# Designing a minibinder for a betaproteobacterial sulfurtransferase

Target, a sulfurtransferase from Betaproteobacteria: MPVQRLFVATATALMLLSIHACSRDSGPALAAPEAFAQAQAGKLTLIDIRRPDEWRQTGVAKNALRINMAHPQGASGFVQQVATEVGGDRNTPIGLICRTGNRTSHMQHALREAGFTQVYNIKEGMVGSAAGPGWIARGLPVEPCKTC

Starting binder: QSEEEVEEFLRQFIEQQLGGLTEKQREQFIKEALQQMGFLRDVVYKKQGPEAYREKFKEFVIDLKEDYLQQ

All structures and binding outcomes here are predictions from modelled interfaces, not measurements.

## Polar contacts along helices 2 and 3

The first candidate made two binder swaps, Lys47Asn and Asp63Phe. Lys47 had hydrogen-bonded to the backbone of target Glu113, while Asp63 formed a salt bridge with target Arg24 and a hydrogen bond with His106. Predicted binding suffered badly, and the starting design remained the reference. No reliable pose emerged, perhaps because asparagine lacks lysine's reach and phenylalanine cannot replace a carboxylate's polar bonds.

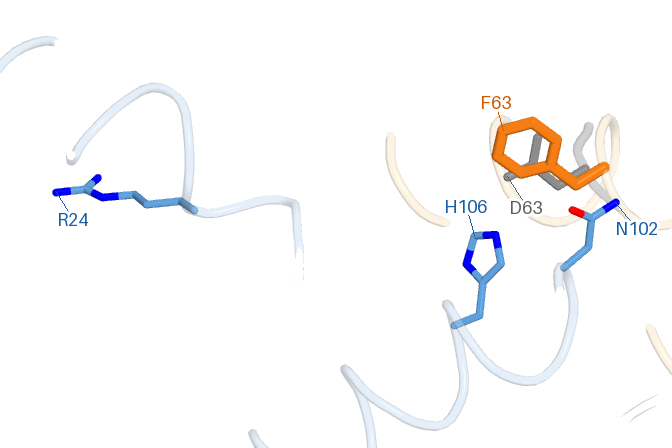
Asp63Phe near target Arg24, Asn102 and His106, with the old side chain gray, the new one orange and the target blue. Each close-up shows one of several predicted models, with close polar atoms joined by dashes; a bond that most other predictions lack is treated as absent in the text.

Gln28Asn and Asp42Gly changed residues that lay against target Arg51 and grazed Ala75, respectively. The modelled interaction was stronger, and this became the reference. Asn28 stayed against Arg51, and Gly42 had no lasting contact. Binder Gln35 gained a hydrogen bond to the target's Met69 backbone, and Lys47 a salt bridge with Glu113, suggesting that the helix seated better.

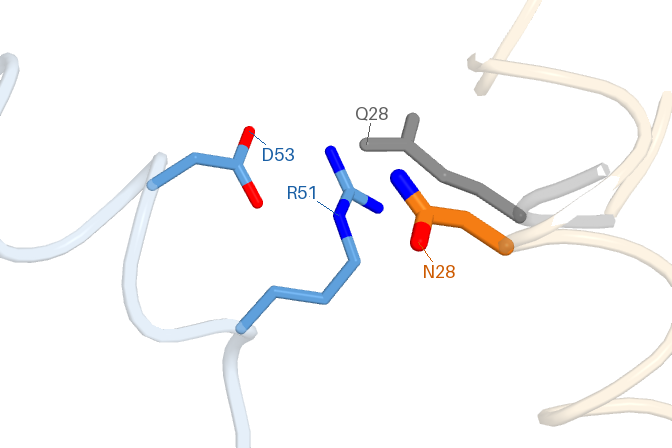
Gln28Asn beside target Arg51 and Asp53.

Next came Asn28Gln, at the contact with target Arg51, and Asp67Tyr. Asp67 had formed salt bridges with target Arg99 and Arg103 and a hydrogen bond with Thr100. Computed affinity fell far below the reference, with no dependable pose. A bulky, neutral ring probably suited this positively charged patch poorly.

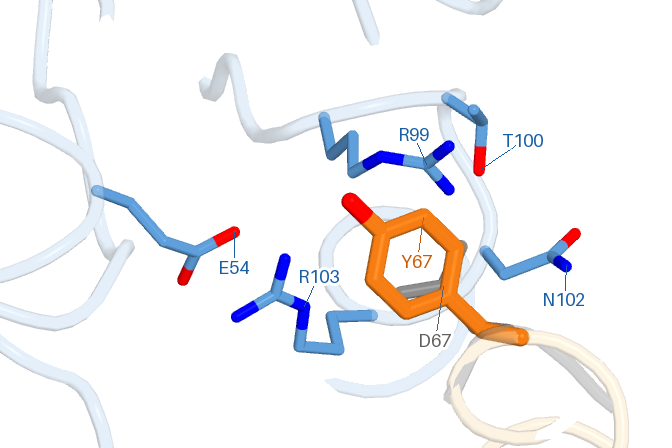
Asp67Tyr overlaid on the earlier pose, near target Arg99, Thr100 and Arg103.

## The hydrophobic face and its border

Gln36Phe replaced a residue that only brushed target Met69, His106 and Met107, while Ile62Leu changed one with no persistent contact. The pair appeared to boost predicted binding greatly and was carried forward. Phe36 packed against those same target residues, and Leu62 stayed clear. The ring likely filled an underused hydrophobic space, though the swaps were not tested separately. The gain came despite binder Asp63 losing its salt bridge with target Arg24.

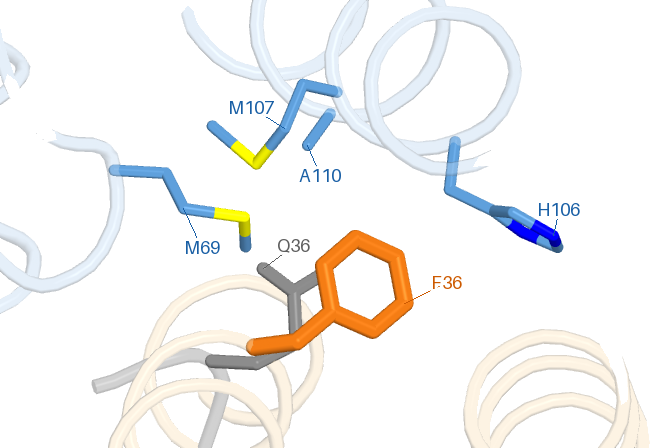
Gln36Phe among target Met69, His106, Met107 and Ala110.

Another candidate combined Glu32Phe and Phe39Met. Glu32 had bridged target Arg51 and Arg103, and Phe39 had rested on Ala75, Phe78, Val79, Met107 and Ala110. The modelled interaction was much weaker than the reference's, with no trustworthy pose. Removing the charge between the arginines was a plausible cause.

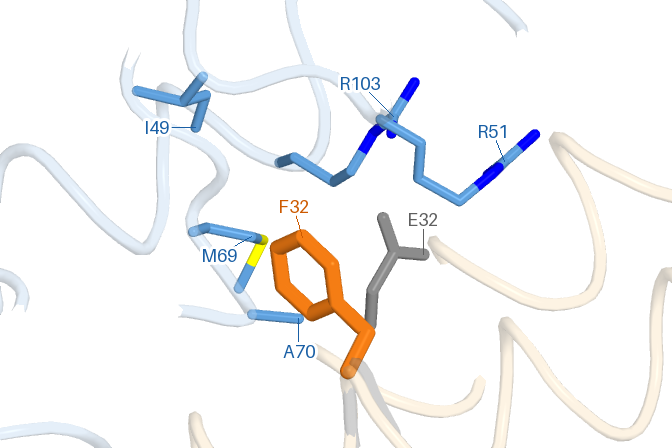
Glu32Phe overlaid on the earlier pose, near target Arg51, Met69 and Arg103.

Gln35Met and Phe60Gln followed. Gln35 had hydrogen-bonded to the target backbone at Met69 and Gly74, and Phe60 had covered Met69 and His106. Computed affinity decreased, so the reference stood. Met35 packed along target Met69, Ala70, Gly74 and Ala75 without those bonds, while Gln60 kept only His106. Lost hydrophobic cover at position 60 may have contributed.

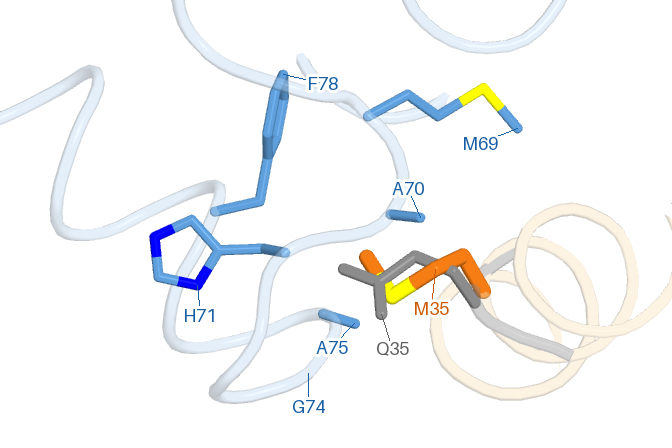
Gln35Met beside target Met69, Ala70, Gly74 and Ala75.

Phe39Met, on the target's nonpolar patch around Val79, was then paired with Glu59Asp, where the glutamate had only skimmed target Arg24 and His106. Predicted binding improved, making this the reference. Met39 kept the ring's partners, Asp59 formed a salt bridge with Arg24, and binder Phe36 reached target Ala110. Flexible methionine may have eased packing beside Phe36. Its acceptance also pointed to Glu32Phe as the earlier problem.

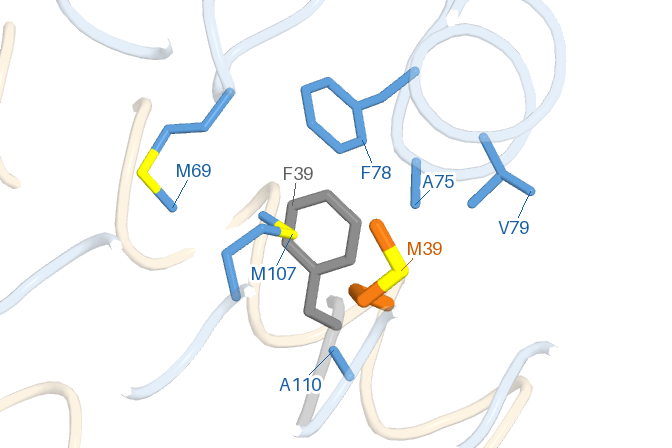
Phe39Met among target Ala75, Phe78, Val79, Met107 and Ala110.

## The arginine cluster

Lys31Leu changed a residue in glancing contact with target Ala70, and Asp67Tyr replaced the partner of target Arg99, Thr100 and Arg103. The modelled interaction was far weaker than the reference's. No credible pose was found, and the recurrence with a different companion swap implicated Tyr67.

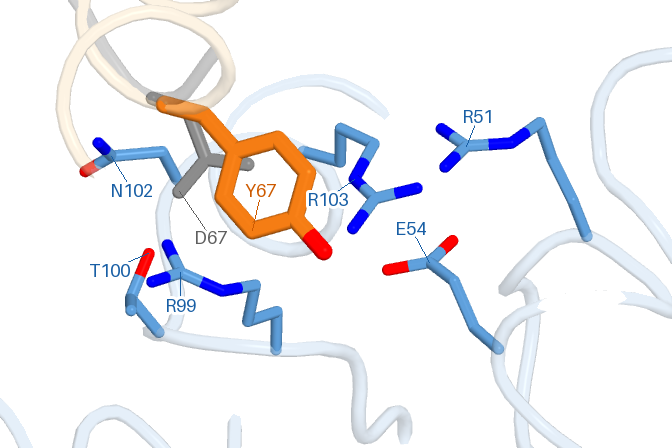
Asp67Tyr overlaid on the earlier pose, near target Arg51, Arg99, Thr100 and Arg103.

Asp67Asn altered the same arginine-facing site, alongside Gln70Ser, at a residue with a backbone hydrogen bond to target Arg99. Computed affinity dropped sharply, again without a reliable pose. Asparagine is about aspartate's size, so missing charge seemed a better explanation than bulk.

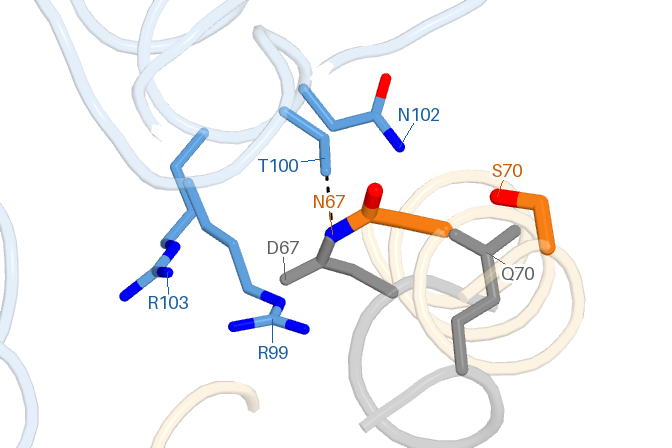
Asp67Asn and Gln70Ser near target Arg99, Thr100, Asn102 and Arg103.

Glu32Met and Asp67Asn together replaced the binder acids that engaged target Arg51, Arg99 and Arg103. They appeared to compromise predicted binding severely. The pose shifted: Met32 lay on target Met69, Ala70, Gly74 and Ala75, Asn67 hydrogen-bonded to Arg51 and Arg103, and binder Phe36 left Met69. The salt bridges had probably helped hold the binder in register.

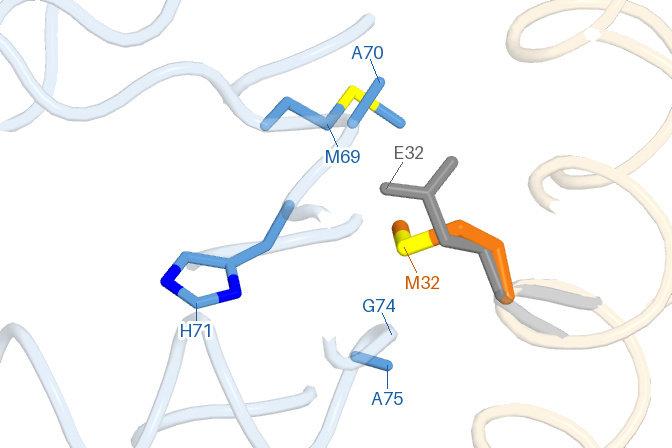
Glu32Met near target Met69, Ala70, Gly74 and Ala75, with the old binder overlaid on the new pose.

## The helix 2 face toward target Glu113

Val43Tyr changed a residue nestled against target Glu113 and Ala114, and Gln70Asp one hydrogen-bonded through the backbone to target Arg99. The modelled interaction weakened greatly relative to the reference. Tyr43 only grazed target Ala75, Ser76 and Glu113, Asp70 lost steady contact, and binder Phe36 came off Ala110. Tyrosine may have been too large for valine's place.

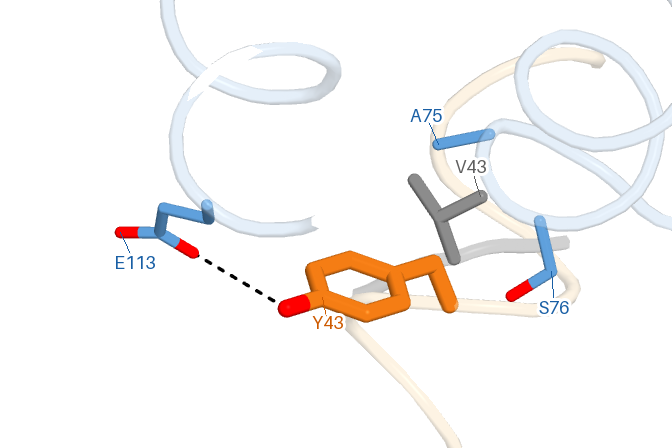
Val43Tyr near target Ala75, Ser76 and Glu113, with the old binder overlaid on the new pose.

The next candidate carried Met39Glu and Gln48Tyr. Met39 had occupied the target's nonpolar patch, and Gln48 had hydrogen-bonded to target Glu113. Computed affinity was far lower, and the reference was kept. Tyr48 preserved the bond, but Glu39 made only marginal contact with target Ser76, Gly77, Phe78 and Met107. The cost of burying a charge likely kept it from settling into the patch.

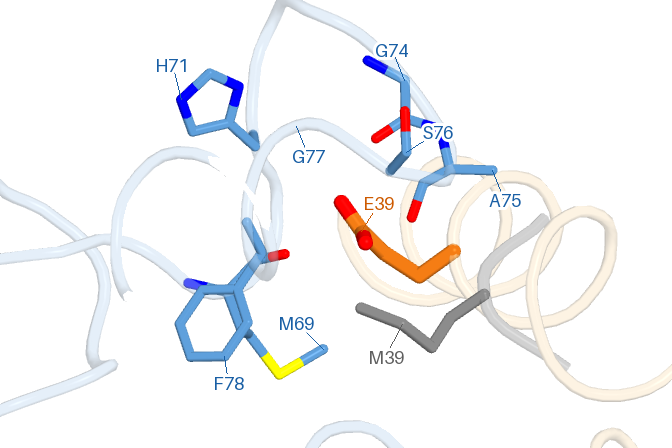
Met39Glu near target Ala75, Ser76, Gly77 and Phe78.

## Around target Arg51, Met69 and His106

Asn28Gln, against target Arg51, was combined with Phe36Met, against Met69, His106, Met107 and Ala110. The pair appeared roughly neutral for predicted binding and was not adopted. Gln28 added hydrogen bonds to target Arg51 and Asp53, while Met36 kept the ring's partners except Ala110. Either both swaps were tolerated or their effects cancelled.

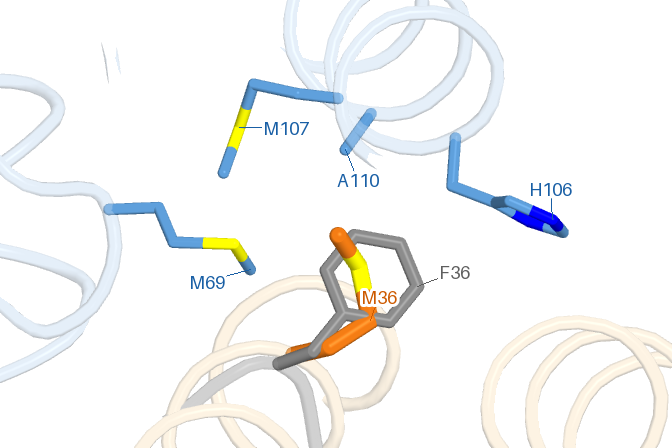
Phe36Met among target Met69, His106, Met107 and Ala110.

Asp59Glu and Tyr68Ser changed residues that made a salt bridge with target Arg24 and a hydrogen bond with Arg51, respectively. The modelled interaction was neither clearly stronger nor weaker, leaving the reference in place. Glu59 only brushed target His106, and Ser68 had no stable contact, so both original bonds seemed dispensable.

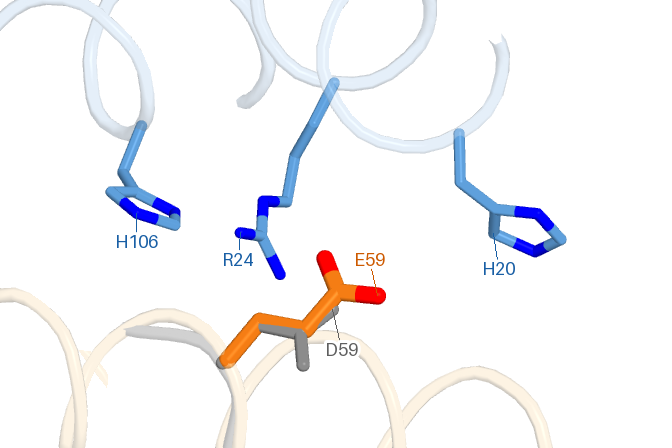
Asp59Glu near target His20, Arg24 and His106.

Lys31Asn and Gln35Ala shortened a residue that grazed target Ala70 and one that lay on Ala70 and Gly74. Computed affinity increased, and this candidate became the reference. Asn31 still grazed Ala70, and Ala35 packed against it. Binder Val43 gained target Ala110 and Phe60 gained Arg103, but Phe36 lost Ala110, Met39 lost Phe78, and Asp67 lost its bridge to Arg103. These mixed changes did not clearly explain the gain.

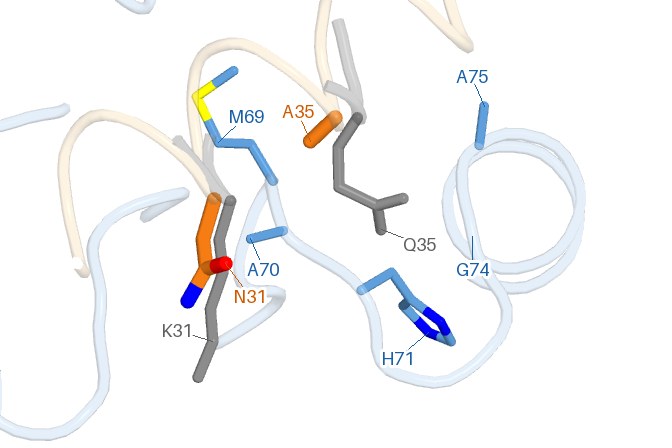
Gln35Ala and Lys31Asn beside target Met69, Ala70 and Gly74.

Glu32His and Phe60His replaced the acid bridging target Arg51 and Arg103 and the ring resting on Met69, Arg103 and His106. Predicted binding deteriorated steeply, with no dependable pose, and the reference stood. Histidine offers neither a negative charge nor phenylalanine's hydrophobicity, so either swap could have been responsible.

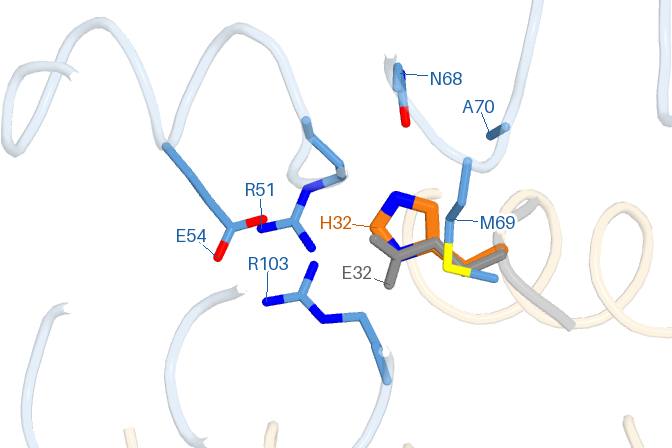
Glu32His overlaid on the earlier pose, near target Arg51, Glu54 and Arg103.

## What the predictions favor

The best design carried Gln28Asn, Lys31Asn, Gln35Ala, Gln36Phe, Phe39Met, Asp42Gly, Glu59Asp and Ile62Leu. It had a confidently modelled interface and was predicted to bind far better than the start.

Final binder: QSEEEVEEFLRQFIEQQLGGLTEKQRENFINEALAFMGMLRGVVYKKQGPEAYREKFKDFVLDLKEDYLQQ

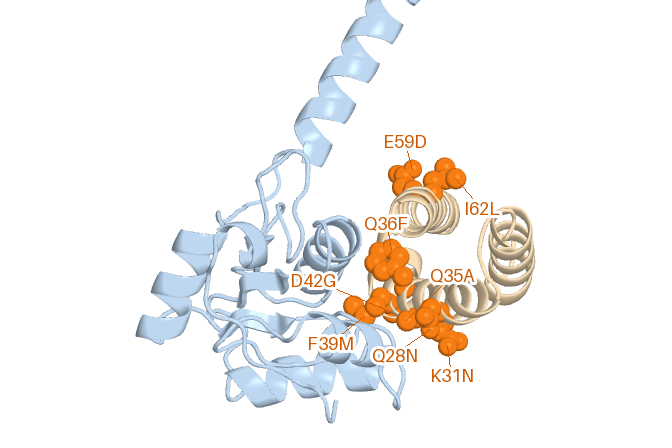
The final complex, with the target pale blue, the binder pale orange and side chains that differ from the start as orange spheres.

Every candidate changed two residues, so individual preferences remain inferences. The predictions favored acids at binder positions 32 and 67, facing target Arg51, Arg103 and Arg99. Every candidate that replaced either fared much worse.

They also favored a hydrophobic center: phenylalanine or methionine at binder positions 36 and 39, and phenylalanine at 60, covering target Met69, Ala75, Val79, His106 and Met107. Compact side chains suited binder positions 35, against target Ala70, and 43, against Ala110 and Ala114. Binder Lys47 and Asp63, bonded to target Glu113 and His106, looked worth keeping, though they were only changed together. Positions 28, 59 and 68 seemed more forgiving.

The predictions argued against neutralizing either anchoring acid, or placing a charge at binder position 39, a large ring at 43 or a polar side chain at 60.